The target was tumor necrosis factor from Galeoidea.

Target sequence: MGFENESIVIPVAGFYYVYSQVAFVGVNCSKDSLVLESKILYKSPRYDMNLRLELMEVTESVCESANARLKWHRSLRQGGVFRLEKGTHLSVKISPRDKAEMESHKTYFGAFKLQ

Starting nanobody binder, numbered sequentially along its chain: QVQLQESGGGLVQAGGSLRLSCAASGRTYNINANAWFRQTPGKEREFVAAINLSNGKTLYADSVKGRLTISRGNAKNTVSLQMNVLKPDDTAVYYCAAIVRQRNEIRRYWGQGTQVTVSS

Modelled complex:
């Protein structure tokens, strides 16, 4: 669970490009559809509470009824520019975890400061 | 660009109950969370309860667990704090806060506060 336990701490206030990619794979779709989800969460030191909130979220449905497949792949990508303050913690939550591929070239998360 | 108005405060005897309400107006579509804080004279404002509006997850300060409940209100853009088994130590000004994610910014807005007084 290293990926979801990792946190990026913003070192200097400013505008940041924040991004993630999460690769998912599965086989033998069940009758129920499956929703893939990747959230980038934030926690600001200003708010004096230990609650992570959604900064960005991307979802995709797979295994929809008539389109079931034996094997499927999906990569969920998201990114955006945000003004973040020093000490903001960024992290990623993914669902379902057991369908995620954790190789670093397929699943990664980052932020870099814009000038 | 979010205004918050608390209501429901007042005087109550120990063991009693109050229900606080917080109504948001303005650009309310980007509110990520609502929270309640309280402040007594001479002390810093302290966290009481919060709710993540995207998933309903709640968080409480240890001092109020089991007695206070934060929830969405019945009216649109409202949040409630149900306060049961009140103690004199709960006497404070209670402030509603909203955490707003608007485009590229995250901001916190405060209401004006409502007084809760719990008498022995």

All structures and binding effects here were inferred by computation, not observed.

The first trial swapped in L59F and R108N, and the predicted association was disfavored relative to the starting design, which stayed the working design. F59 reached the same target residues as leucine, N50 and L51. N108 hydrogen-bonded to target Y47, but arginine's packing there and its bond to the target R46 backbone were lost, which may have contributed.

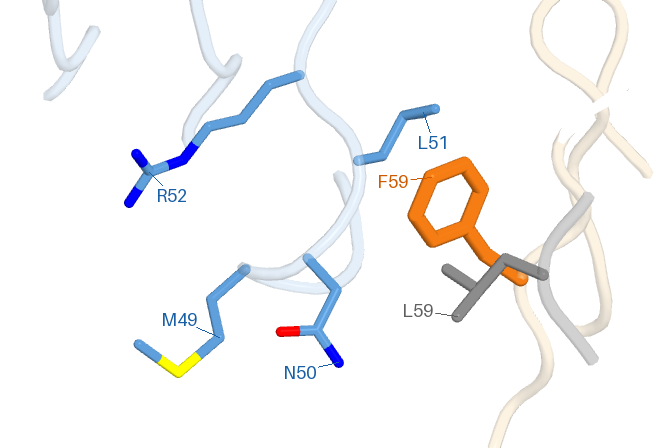
L59F beside target N50 and L51, with the old side chain gray, the new one orange and target residues blue. These views use one predicted model apiece and draw its polar contacts as dashes; the description keeps to bonds found in a majority of the models.

Computed scoring of N52Y and L59I placed the pair far below the working design. In CDR2, N52 had packed against target L53 and hydrogen-bonded to target E54, while L59 lay against target N50 and L51. The variant had no reliable placement, leaving the cause open.

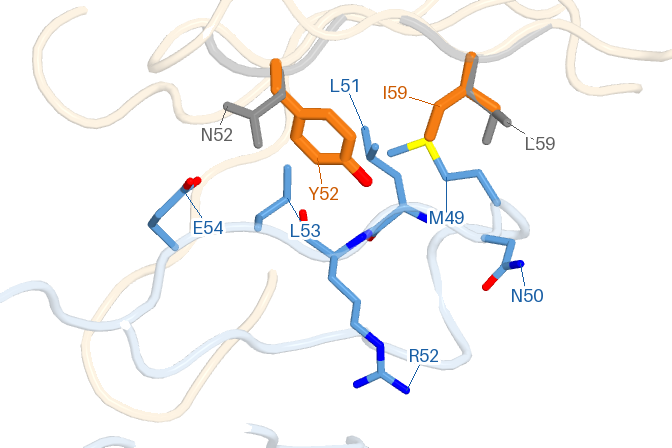
N52Y and L59I overlaid on the earlier pose, near target N50, L51, L53 and E54.

For N52F with N104D, the predicted binding outlook was strongly negative, and no trustworthy complex emerged. Phenylalanine could not supply asparagine's side-chain bond to target E54. Aspartate put a charge where N104, in CDR3, had met target V81 and the R83 backbone. Either might have been costly.

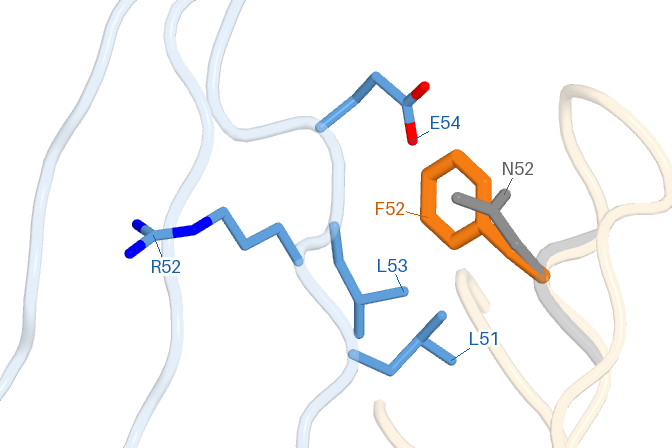
N52F overlaid on the earlier pose, near target L53 and E54.

Introducing N52Y, I99W and I106F increased the predicted affinity, and this variant became the working design. Y52 packed along target L51, R52 and L53 and hydrogen-bonded to the R52 backbone. W99 kept target M49 and L53, trading Y47 for S44 and L51. F106 extended from target Y42 onto L53, E54 and L55. Broad aromatic faces probably suited this leucine-rich surface enough to offset lost hydrogen bonds to target Y42 and E54, though no single swap could be credited.

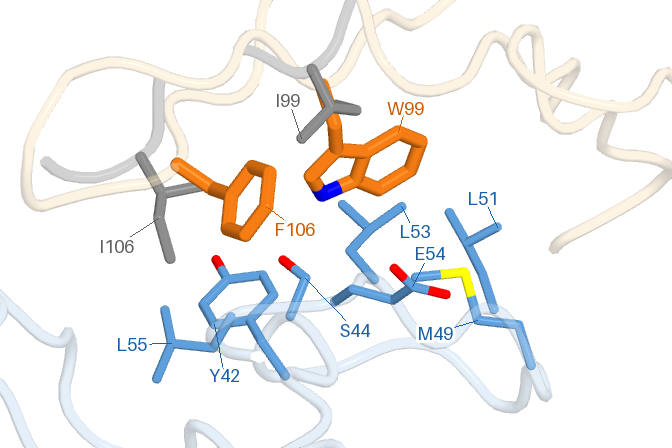
I99W and I106F among target Y42, M49, L51, L53 and L55.

W99F, F106V and R108Y were examined next, and predicted binding was greatly diminished. The model could not place the variant with confidence. Two side chains covering target L53 had shrunk, plausibly thinning the hydrophobic packing, and the arginine bonded to target S44 was also gone.

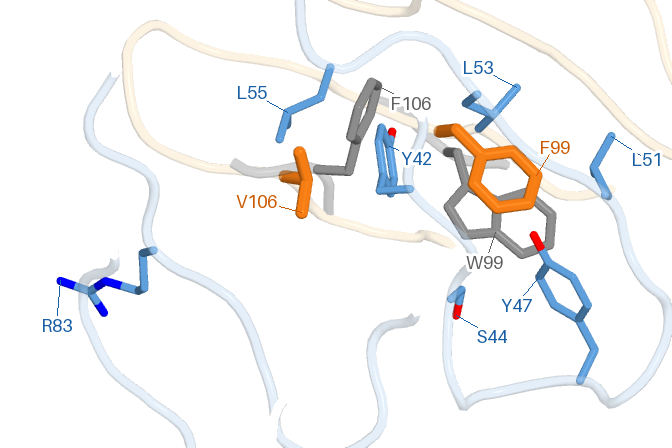
W99F and F106V near target Y42, L51, L53 and L55.

For the binder carrying Y52T, W99T and N104L, the modelled association was strongly disfavored relative to the working design. T52 retained only target L51, and T99 only target L53. L104 exchanged target F82 for F15 and V81 while keeping the backbone bond to R83. The short threonines seemed unable to cover what the rings had.

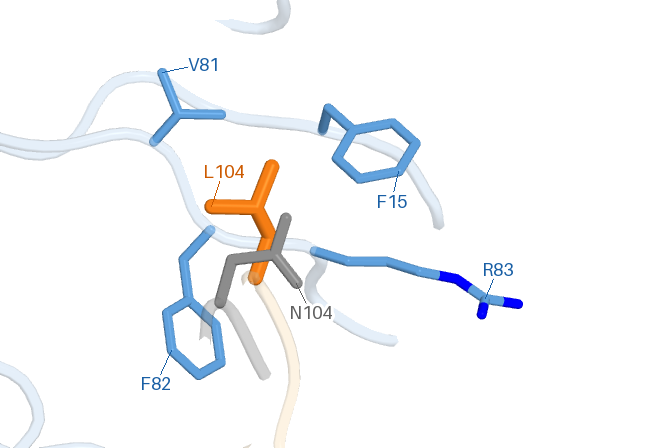
N104L beside target F15, V81, F82 and R83.

Scoring of N32Q and N104P placed their predicted binding below the working design. In CDR1, N32 had only grazed target L53, whereas Q32 packed on L53 and E54 and bonded to the E54 backbone. P104 traded target F82 for F15. Binder Y52 lost target L53, and binder R108 came near the like-charged target R46, but the contacts gave no clear explanation.

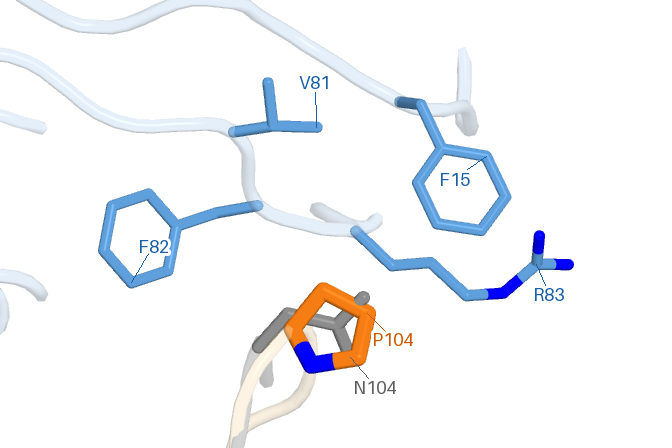
N104P beside target F15, V81, F82 and R83.

The computed outlook for Y52N, E105D and F106R was strongly negative, with no dependable binding geometry. The swaps removed the ring along target L51 to L53, shortened the acid beside target R83, and put a charge where F106 had covered target Y42, L53 and L55. That largely nonpolar patch was probably a poor home for arginine.

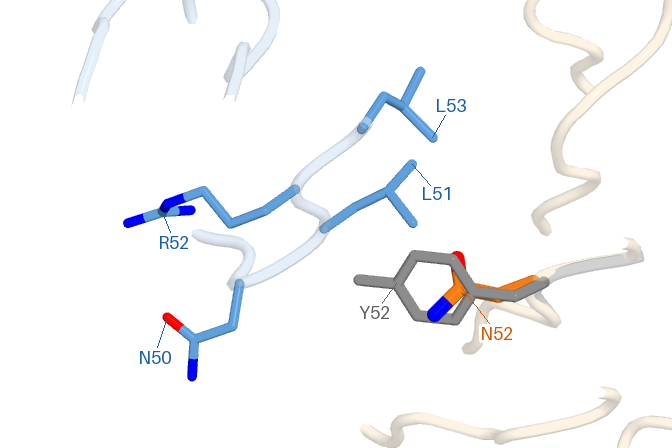
Y52N overlaid on the earlier pose, near target L51, R52 and L53.

Introducing L59F and R101P sharply decreased the predicted affinity and left the complex unresolved. L59 had rested on target L51, and R101 had hydrogen-bonded to the backbone of target E54 and L55. Proline cannot donate such bonds and might also have distorted CDR3.

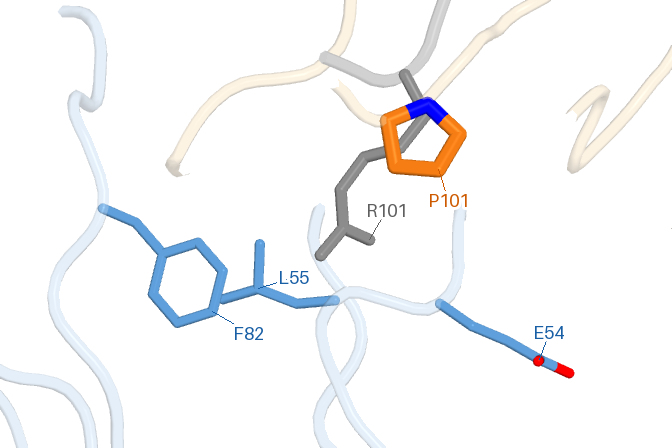
R101P near target E54, L55 and F82.

Y52Q and E105W were examined together, and binding was predicted to be much diminished. Q52 kept the bond to the target R52 backbone but lost tyrosine's packing on L51 through L53, suggesting that the bond alone was insufficient. W105 lay against target R83 as glutamate had, without the complementary charge. Binder R101 and R108 also lost bonds, to target E54 and S44 respectively.

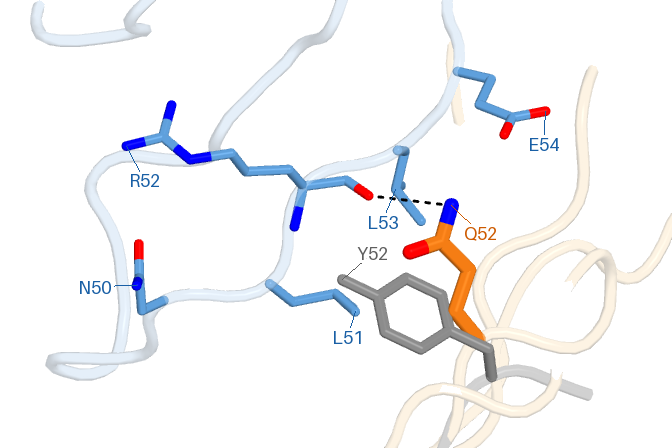
Y52Q beside target L51, R52 and L53.

With Y52W and W99S, the predicted association was heavily disfavored, and no credible arrangement was found. Both original rings had packed on target L51 and L53. Serine was probably too small to replace one, and a larger ring at the other position did not make up for it.

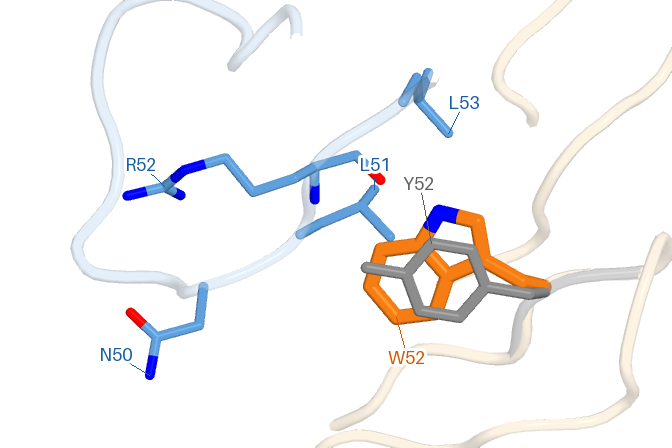
Y52W overlaid on the earlier pose, near target L51, R52 and L53.

Computed scoring put Y52S, W99V and R101L far below the working design. The swaps removed the same two rings, along with the arginine bonded to the backbone of target E54 and L55. With no reliable structure, their effects could not be separated.

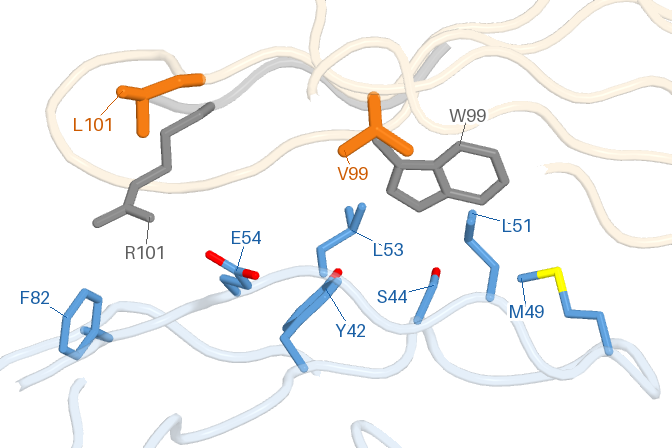
W99V and R101L overlaid on the earlier pose, near target M49, L51, L53, E54 and F82.

For R101P with R108H, the predicted outlook was strongly negative. The two arginines had supplied hydrogen bonds to target E54, L55 and S44. This second variant with P101 also failed to settle convincingly on the target, consistent with proline being unsuitable there.

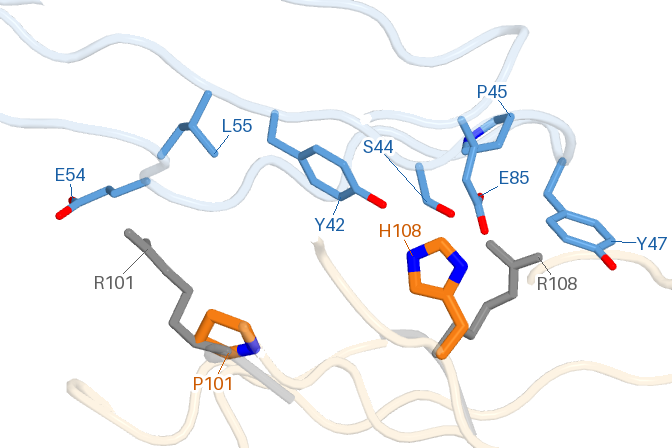
R108H and R101P overlaid on the earlier pose, near target S44, Y47, E54 and L55.

Introducing A33K and Y52F greatly decreased the computed affinity, and the binding mode was uncertain. Both original residues had touched target L51. Lysine may have crowded that nonpolar contact, while phenylalanine lacked the hydroxyl that could bond to the target R52 backbone.

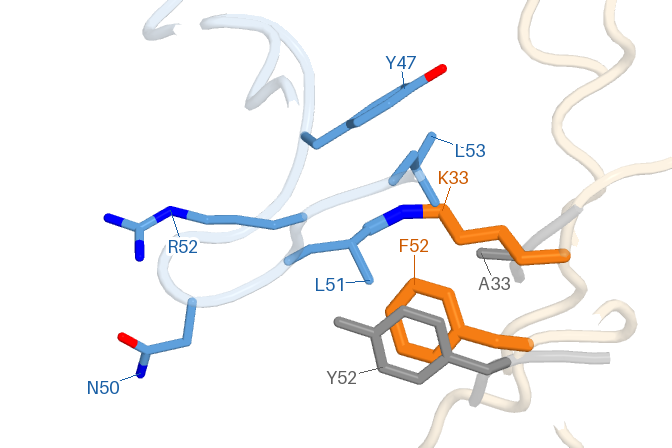
Y52F and A33K near target L51, R52 and L53.

N32Q and R101L were examined next. Predicted binding was enhanced, making this the working design. The longer Q32 reached target E54, packing against it and bonding to its backbone. L101 gave up arginine's backbone bonds to pack on target L55 and F82, a plausible hydrophobic match. Binder Y52 again lost target L53 and binder R108 again neared target R46, so those shifts did not preclude a gain. Both swaps had appeared in losing variants, showing how much their partners mattered.

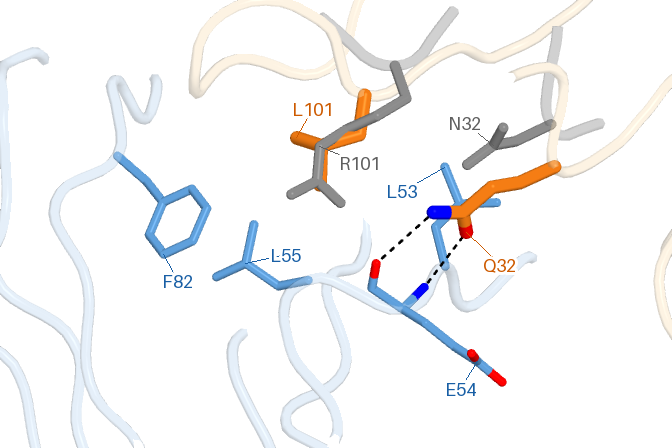
R101L and N32Q beside target E54, L55 and F82.

For the binder carrying N104P and R108M, the predicted association was favored over the working design, and both swaps were kept. P104 lost a bond to the target V81 backbone but packed on both F15 and F82. The backbone bond to target R83 survived, presumably through proline's carbonyl. M108 stayed against target Y47 without placing a positive charge beside R46. Relieved repulsion and better nonpolar packing could both have helped.

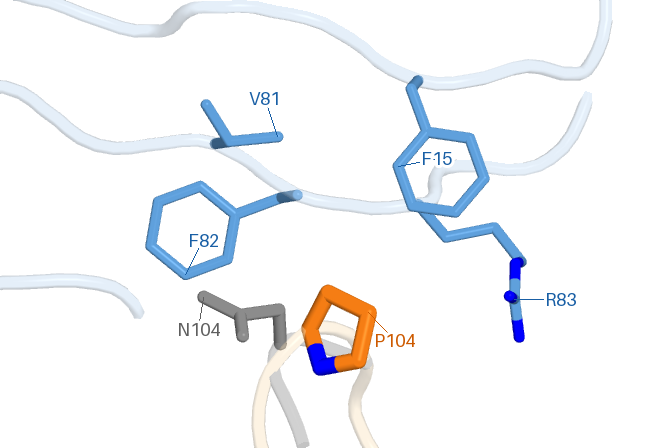
N104P beside target F15, V81, F82 and R83.

Computed scoring of Y52F and F106W placed them far below the working design. F52 added packing on target L53 but lost the bond to the R52 backbone. W106 kept target Y42, L53 and L55 but lost E54, and binder A33 left target L51. The missing hydroxyl, the bulkier ring or both may have been responsible.

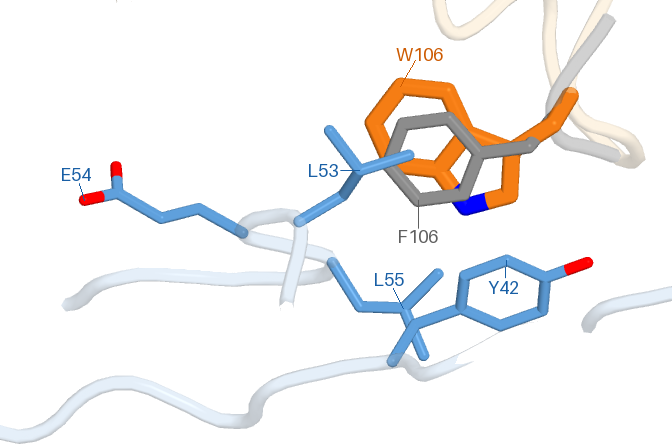
F106W beside target Y42, L53, E54 and L55.

The best design overall carried N32Q, N52Y, I99W, R101L, N104P, I106F and R108M. It had a confidently modelled interface and was predicted to bind far better than the start.

Final sequence: QVQLQESGGGLVQAGGSLRLSCAASGRTYNIQANAWFRQTPGKEREFVAAIYLSNGKTLYADSVKGRLTISRGNAKNTVSLQMNVLKPDDTAVYYCAAWVLQRPEFRMYWGQGTQVTVSS

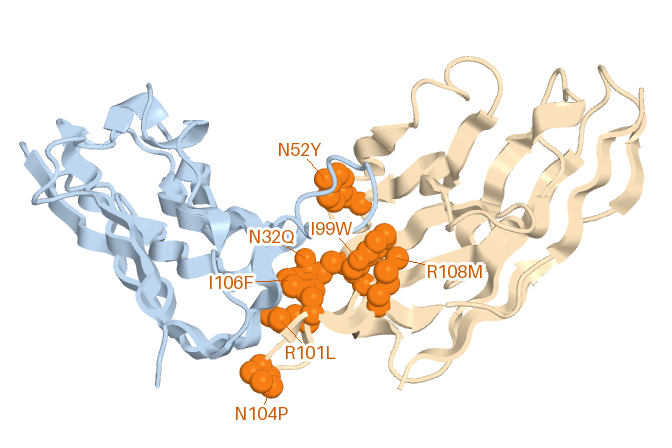
The whole final complex, with the target pale blue, the binder pale orange and side chains that differ from the start as orange spheres.

For this target, the predictions favored aromatic coverage of the stretch from M49 to L55. Binder Y52 supplied both packing and a bond to the target R52 backbone, W99 covered target M49, L51 and L53, and F106 spanned target Y42 and L53 to L55. Around them, the favored binder had a small A33 and L59 against target L51, nonpolar L101 and P104 against target F82, and a neutral M108 against target Y47. Binder Q32 bonded to the target E54 backbone, and the acidic binder E105 formed a salt bridge with target R83.

The predictions argued against replacing any of the three binder rings, putting proline at binder position 101, or adding positive charge at binder positions 33 and 106. Every trial combined swaps, so these preferences were inferred from combinations and could shift with different neighbors.